Researcher: A site that mixes aromatic and aliphatic side chains with charged ones poses a chemical problem: how do you cover the greasy parts without stripping water from an unpaired charge? The target is a chromo domain-containing protein from Clonostachys, possibly just one domain of it, and the binder is a nanobody.

The target sequence: MTHFTGESSDGTAARRKAPDWPKICDYRWAADDSLELQVLWPILDKHTWVGETVLHRRFKELLLDFWRDVGGRPENPFDPEVYQVYAVRDHARDKLSRRKMLQIEWTGYETLTWEDHRTMRRDVPELVDEYFQQLDEASSSSSSSSAASASAAKWPILK

The starting nanobody: EVQLLESGGGEVQPGGSLRLSCAASGFIENVFLESWYRQAPGKQREWVSTILIGDETLYAESVKGRFTISRDNAKNTLYLQMSSLRAEDTAVYYCAKYAVYEIGGRPDDIYYWGQGTLVTVKP

Predicted complex (target, then binder):
Amino acid sequence: MTHFTGESSDGTAARRKAPDWPKICDYRWAADDSLELQVLWPILDKHTWVGETVLHRRFKELLLDFWRDVGGRPENPFDPEVYQVYAVRDHARDKLSRRKMLQIEWTGYETLTWEDHRTMRRDVPELVDEYFQQLDEASSSSSSSSAASASAAKWPILK
Amino acid sequence: EVQLLESGGGEVQPGGSLRLSCAASGFIENVFLESWYRQAPGKQREWVSTILIGDETLYAESVKGRFTISRDNAKNTLYLQMSSLRAEDTAVYYCAKYAVYEIGGRPDDIYYWGQGTLVTVKP
Repeated sequence: MTHFTGESSDGTAARRKAPDWPKICDYRWAADDSLELQVLWPILDKHTWVGETVLHRRFKELLLDFWRDVGGRPENPFDPEVYQVYAVRDHARDKLSRRKMLQIEWTGYETLTWEDHRTMRRDVPELVDEYFQQLDEASSSSSSSSAASASAAKWPILK
Repeated sequence: EVQLLESGGGEVQPGGSLRLSCAASGFIENVFLESWYRQAPGKQREWVSTILIGDETLYAESVKGRFTISRDNAKNTLYLQMSSLRAEDTAVYYCAKYAVYEIGGRPDDIYYWGQGTLVTVKP
């Protein structure tokens, strides 16, 4: 890791170790049933509301630490069993049932889970399609469709 | 090594408009905030406006409604559109970019600052 050293306010790039990096201070439910977190930005001495998905993408350690410190990510007050899918991370066949499974990253959670492929394609088809498209691009340059790509993909046995 | 360069400053009559630009000499990864600050002669540098990674914008109360921050990621350029300018807006204007890096799983941050561009609003 290259550590940058620099100066401030003289027109050159400046880098220094931060004692004053952003903090999450609070959370709220937004009108669309998503979570927003109140972030203090020390460079501004200001608080702003930032969406949980943005923090999960850009400040995941900070977000997960906050949820841990407050005793867990809160349940949706209107539907306590609803969780937000962030991304598909892997795919495999279940050892016993041989069913196609997807490894799911959940917004605001550290632990990934293996979920049924058909359930995820029904509930978050765009994220499933994105995963297999990216997988095809990494291994080859062609794909006719996301559904065809999923059928053609190798599905190793989950250990 | 990466430098920020402001341009677009100059003299303007009260009520006039100027557009400031801030170009970066290279790509800066993990920029979370892009900001404008200003410093009038004999005064401390003060925050003017910020645009966040999600395109949300914030303004100091003294400039709200008169200034608009924006950016063009393709040109790697930050803008400040200033209108209804007043004598108290006279200052050197600085752009800043705030980046956060992970080093060994711990975040670290860095500020990038420009050299400034002078805006003078005639009395």

Modeller: All structures and binding outcomes here are computed predictions, not assay measurements. Numbering runs sequentially along each chain, without an antibody scheme. Each mutant is made from, and compared with, the best nanobody so far, called the parent.

Researcher: What do isoleucine 103 to phenylalanine and isoleucine 110 to methionine do in CDR3?

Modeller: The starting nanobody has no reliable docking position, so neither isoleucine has known partners. Predicted binding is about unchanged, and the parent stays. The mutant cannot be placed reliably either.

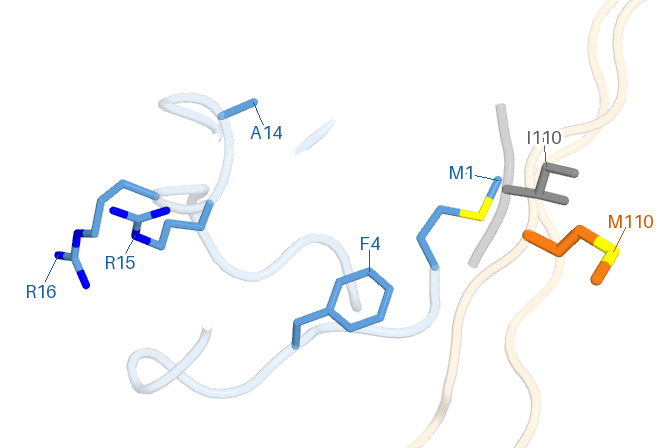
Isoleucine 110 to methionine, with the old side chain gray, the new one orange, and target residues including Phe4, Arg15 and Arg16 blue. Each close-up shows one of several predicted models, with close polar atoms joined by dashes; the text goes by what most predictions agree on, which may be fewer bonds.

Researcher: And leucine 58 to tyrosine in CDR2, with proline 107 to leucine in CDR3?

Modeller: Their original contacts are likewise unknown. This mutant underperforms in silico. Losing proline may loosen the loop, but there is no dependable complex to check that against.

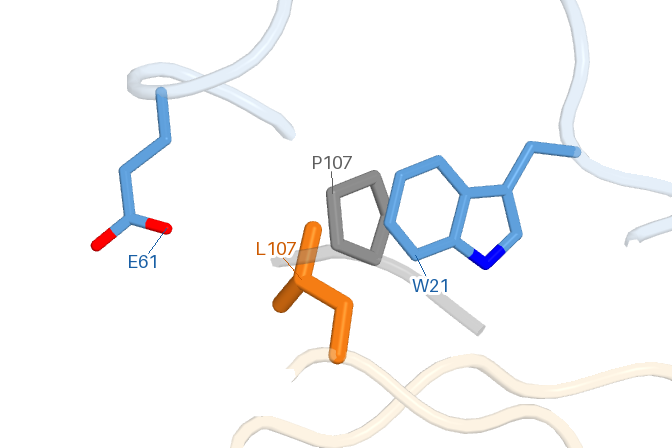
Proline 107 to leucine, with target Trp21 and Glu61.

Researcher: Suppose proline 107 to leucine comes with tyrosine 98 to leucine, also in CDR3.

Modeller: Again I cannot assign the old contacts. Predicted binding is weaker, and the placement remains uncertain. The shared proline edit is a suspect, though neither mutant isolates it.

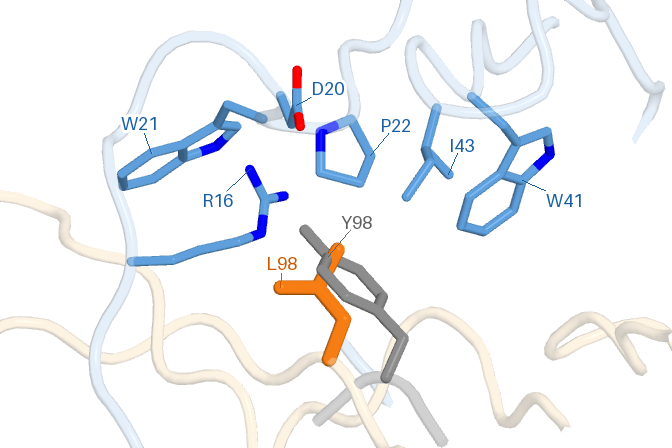
Tyrosine 98 to leucine, with target residues including Trp21, Trp41 and Ile43.

Researcher: What about leucine 33 to histidine in CDR1, with leucine 58 to tyrosine?

Modeller: Neither leucine has an identifiable partner. The mutant is predicted to bind about as well as the parent, which is kept. Its docking is too doubtful to explain why.

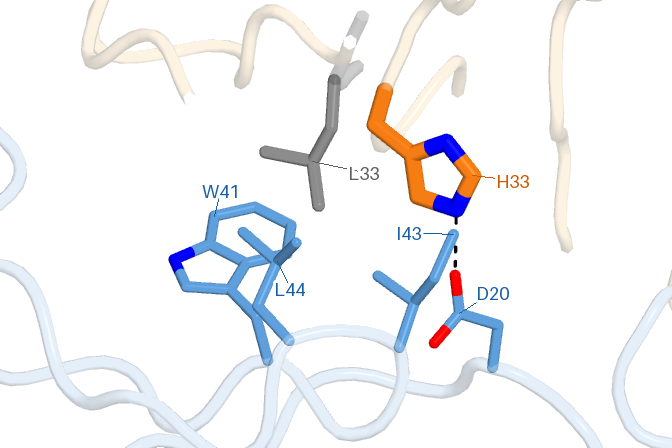
Leucine 33 to histidine, with target Asp20, Trp41, Ile43 and Leu44.

Researcher: Take aspartate 109 to valine and isoleucine 110 to tryptophan, neighbours in CDR3.

Modeller: Both start without defined contacts. Predicted binding is far stronger, and this mutant becomes the parent. A credible complex appears: Val109 rests against target Ala18, their backbones hydrogen bonded, while Trp110 lies along target Arg15, Arg16 and Lys17. Valine is cheaper to bury than aspartate, and an indole suits long basic side chains, so either edit could help seat the loop.

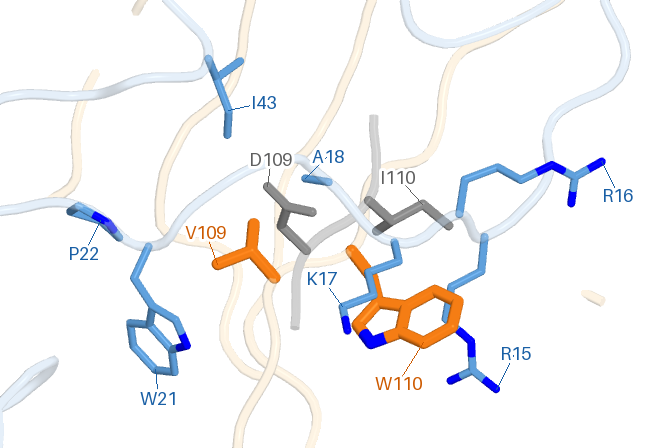
Aspartate 109 to valine and isoleucine 110 to tryptophan, with target residues including Arg15, Arg16, Lys17 and Ala18.

Researcher: How do isoleucine 53 to phenylalanine, aspartate 108 to phenylalanine and tyrosine 111 to arginine fare?

Modeller: In CDR2, Ile53 touches target Trp41, Val54, Arg58 and Phe59. In CDR3, Asp108 forms a salt bridge with target Lys17, and Tyr111 meets target Phe4 and Arg16 through Ala18. The mutant is predicted to bind worse. Phe53 loses both aromatic partners, the salt bridge goes, and Arg111 keeps only target Phe4 and a backbone hydrogen bond to Arg16. Any of these losses might contribute.

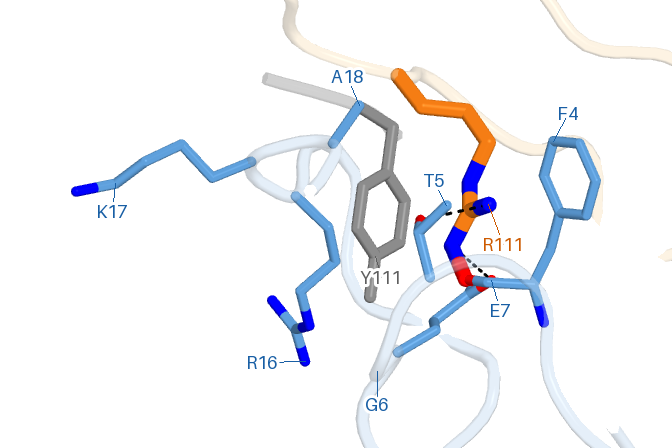
Tyrosine 111 to arginine, with target residues including Phe4, Arg16 and Lys17.

Researcher: And leucine 52 to phenylalanine with proline 107 to serine?

Modeller: Leu52, in CDR2, sits against target strand residues Trp41 and Thr48, and Pro107 against target Trp21. Predicted binding is far weaker, and the nanobody no longer docks convincingly. The ring may crowd the strands, or serine may leave CDR3 too mobile.

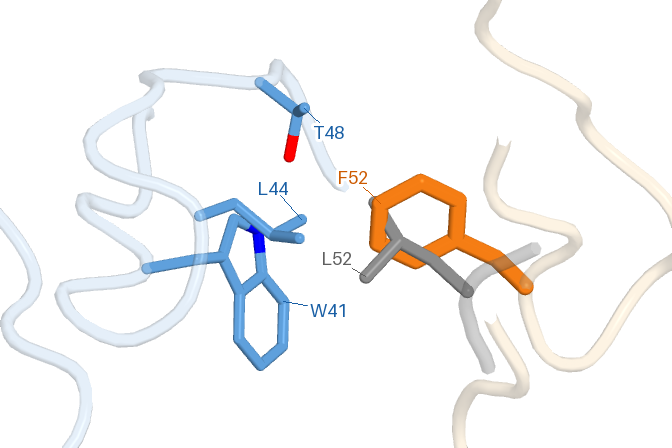
Leucine 52 to phenylalanine, with target Trp41, Leu44 and Thr48.

Researcher: What follows from leucine 58 to tyrosine with tryptophan 110 to aspartate?

Modeller: Leu58 touches target Thr48, and Trp110 covers the target's basic stretch from Arg15 to Lys17. This mutant underperforms badly in silico, with no trustworthy placement. An acid might seem suited to that stretch, but perhaps it cannot replace the indole's broad surface. The tyrosine could share the blame.

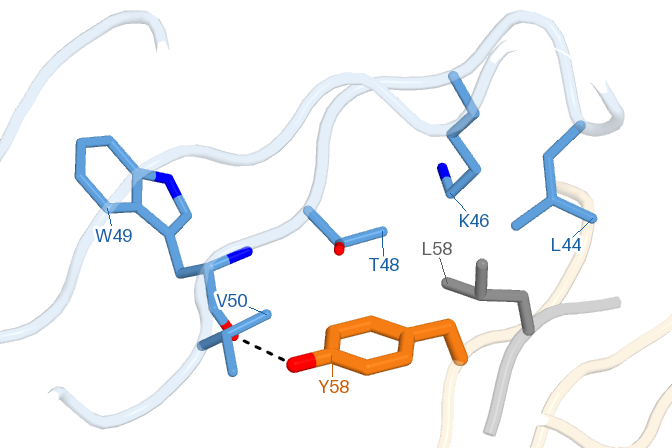
Leucine 58 to tyrosine, with target residues including Lys46, Thr48 and Val50.

Researcher: Consider valine 100 to alanine with tryptophan 110 to glutamine.

Modeller: Val100, in CDR3, contacts target Phe59, while Trp110 lies on that basic stretch. The mutant outperforms the parent by a wide margin in silico, and both edits carry forward. The nanobody shifts: Ala100 reaches target Trp21 as well as Phe59, and Gln110 has no lasting partner. Binder Val109 and Tyr111 gain target Asp20, the tyrosine through a hydrogen bond, and Pro107 gains target Lys17. The smaller alanine may let CDR3 settle against the aromatics, though the edits' effects cannot be separated.

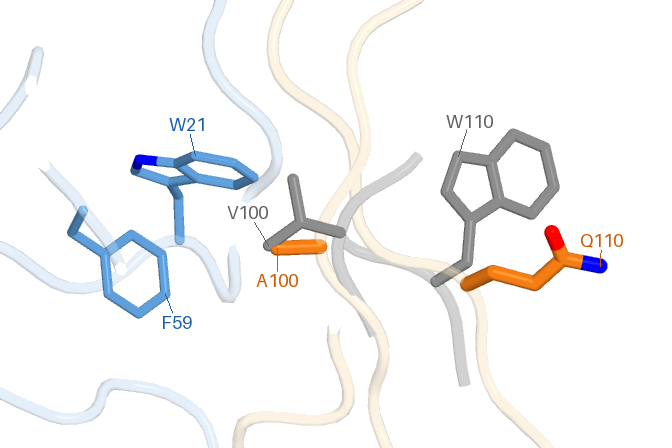
Valine 100 to alanine and tryptophan 110 to glutamine, with target Trp21 and Phe59 and the old binder overlaid on the new pose.

Researcher: What of leucine 52 to histidine, proline 107 to serine and aspartate 108 to glycine?

Modeller: Leu52 contacts target Trp41 and Thr48, Pro107 contacts target Lys17 and Trp21, and Asp108 only grazes target Ala18 and Trp21. Predicted binding is weaker. Those contacts all survive, and Ser107 even adds a backbone hydrogen bond to target Ala18, so they don't explain the result. A floppier loop or a partly buried histidine might.

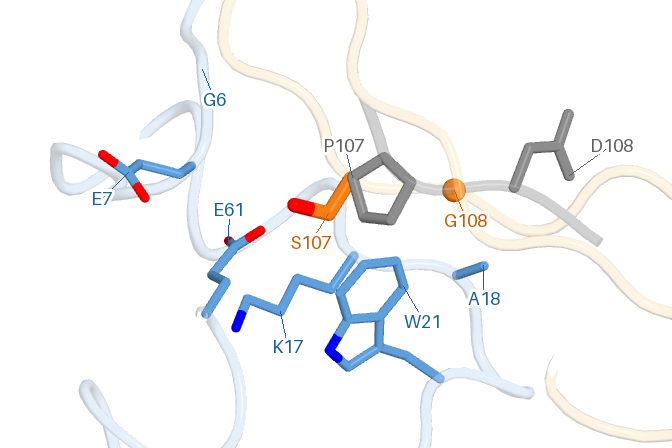
Proline 107 to serine and aspartate 108 to glycine, with target residues including Lys17, Ala18 and Trp21.

Researcher: And isoleucine 53 to tyrosine with tyrosine 111 to glycine?

Modeller: Ile53 nestles among target Trp41, Val54, Arg58 and Phe59, and Tyr111 hydrogen bonds to target Asp20. The mutant is predicted to bind far worse. The nanobody moves, Tyr53 retains only target Arg58 and Phe59, and Gly111 holds nothing steadily. Binder Val31 also loses its backbone hydrogen bond to target Arg58. As with phenylalanine, a ring at 53 seems to fit poorly.

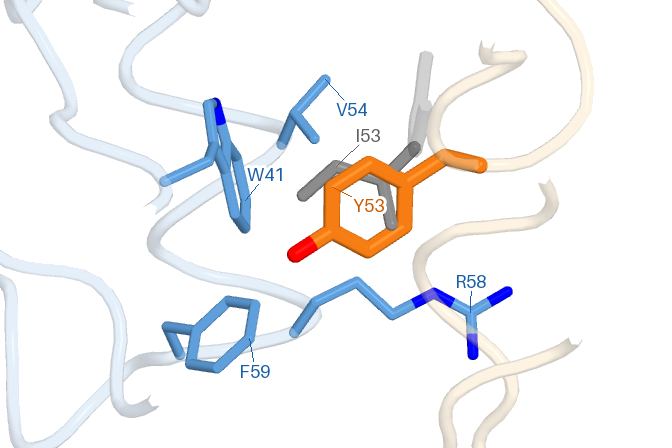
Isoleucine 53 to tyrosine, with target Trp41, Val54, Arg58 and Phe59 and the old binder overlaid on the new pose.

Researcher: How about leucine 52 to valine with isoleucine 53 to asparagine?

Modeller: Both old residues touch target Trp41, with Leu52 also on target Thr48 and Ile53 on target Val54, Arg58 and Phe59. Predicted binding is much weaker. In a shifted complex, Val52 has no stable contact and Asn53 only hydrogen bonds to target Arg58. Valine is probably too short, and asparagine too polar, to cover this patch.

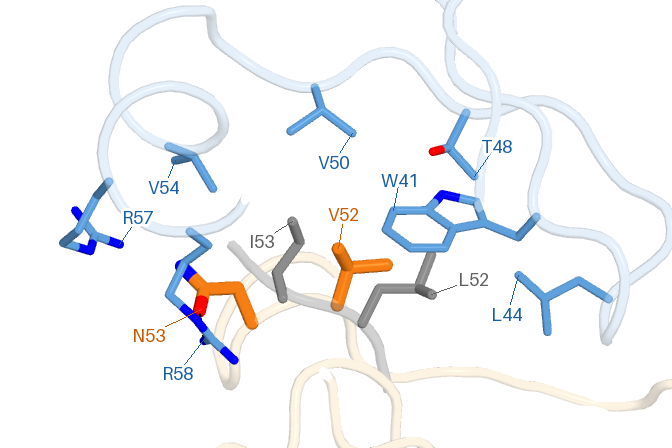
Isoleucine 53 to asparagine and leucine 52 to valine, with target residues including Trp41, Thr48 and Arg58.

Researcher: What happens with glutamate 102 to leucine and proline 107 to arginine?

Modeller: Glu102, in CDR3, lies near the like charge of target Glu61, and Pro107 touches target Lys17 and Trp21. The mutant underperforms in silico. Locally it looks attractive: Leu102 meets target Trp21 and Glu61, and Arg107 forms a salt bridge with target Asp65. However, binder Ile53 loses target Phe59, and binder Arg71 approaches target Arg58. Those costs, or losing proline's rigidity, may outweigh the gains.

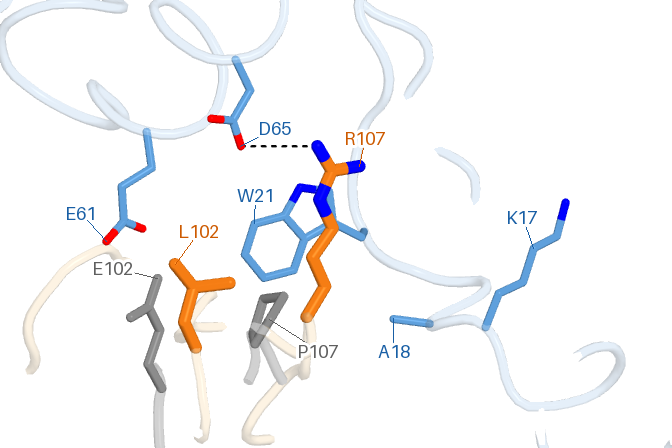
Proline 107 to arginine and glutamate 102 to leucine, with target residues including Trp21, Glu61 and Asp65.

Researcher: And glutamate 56 to isoleucine, aspartate 108 to isoleucine and tyrosine 111 to glycine?

Modeller: Glu56, in CDR2, touches target Thr48, Asp108 brushes target Ala18 and Trp21, and Tyr111 bonds to target Asp20. Predicted binding is stronger, making this the parent. Ile56 spans target Thr48 and Val50, Ile108 just skims target Trp21, and Gly111 has no persistent contact. Binder Glu102 also no longer sits close to target Glu61. Nonpolar coverage of the strand plausibly helps, though no edit is isolated. Since Gly111 is tolerated here, Tyr53 looks the likelier culprit in their earlier pairing.

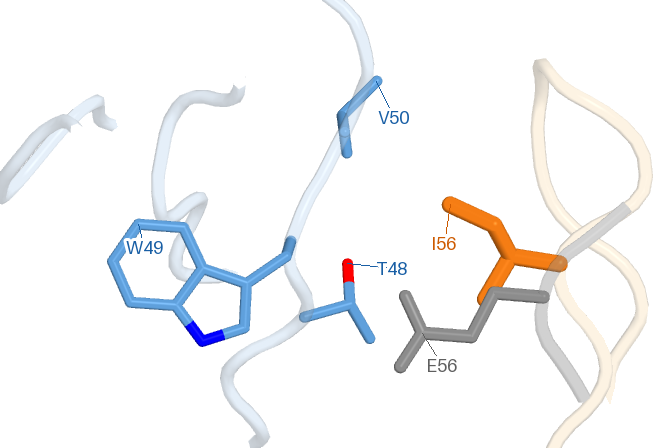
Glutamate 56 to isoleucine, with target Thr48, Trp49 and Val50.

Researcher: What do phenylalanine 32 to lysine and threonine 50 to lysine give?

Modeller: Phe32, in CDR1, lies against target Trp41, Ile43 and Phe59, and Thr50, in CDR2, against target Leu44. The mutant is predicted to bind far worse and cannot be positioned with confidence. Burying positive charges on these nonpolar residues is probably too costly.

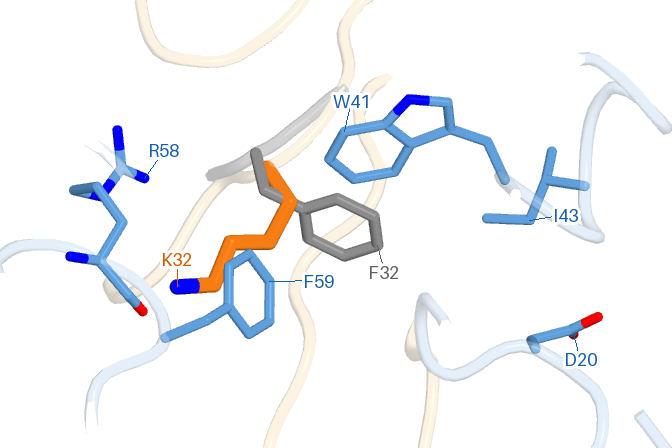
Phenylalanine 32 to lysine, overlaid on the parent's pose, with target residues including Trp41, Ile43 and Phe59.

Researcher: Which design comes out best overall?

Modeller: The one carrying Ile56, Ala100, Ile108, Val109, Gln110 and Gly111. It is predicted to bind far better than the start, with a confidently modelled interface.

Its sequence: EVQLLESGGGEVQPGGSLRLSCAASGFIENVFLESWYRQAPGKQREWVSTILIGDITLYAESVKGRFTISRDNAKNTLYLQMSSLRAEDTAVYYCAKYAAYEIGGRPIVQGYWGQGTLVTVKP

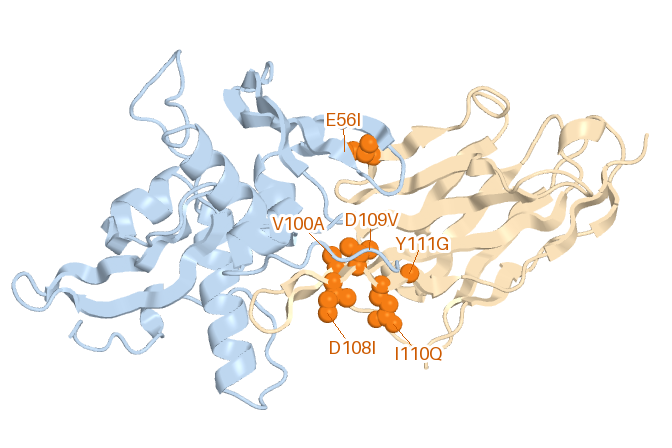
The whole final complex, with the target pale blue, the binder pale orange, and side chains that differ from the start as orange spheres.

Researcher: So what does this target want from a binder?

Modeller: The predictions favor closely fitted nonpolar coverage. Binder Phe32, Leu33, Leu52, Ile53 and Tyr98 cover the patch around target Trp41, Ile43 and Phe59. Binder Trp47 and Thr50 meet target Leu44, and the aliphatic Ile56 and Leu58 lie by target Thr48. Around target Trp21, they favor a small binder residue at 100, proline at 107 and valine at 109, while 110 and 111 need no large side chain.

Because the edits come in groups, these preferences are inferences. The predictions argue against rings or polar residues at binder positions 52 and 53, shortening Leu52, placing lysines at 32 and 50, and giving up Pro107, even for a new hydrogen bond or salt bridge.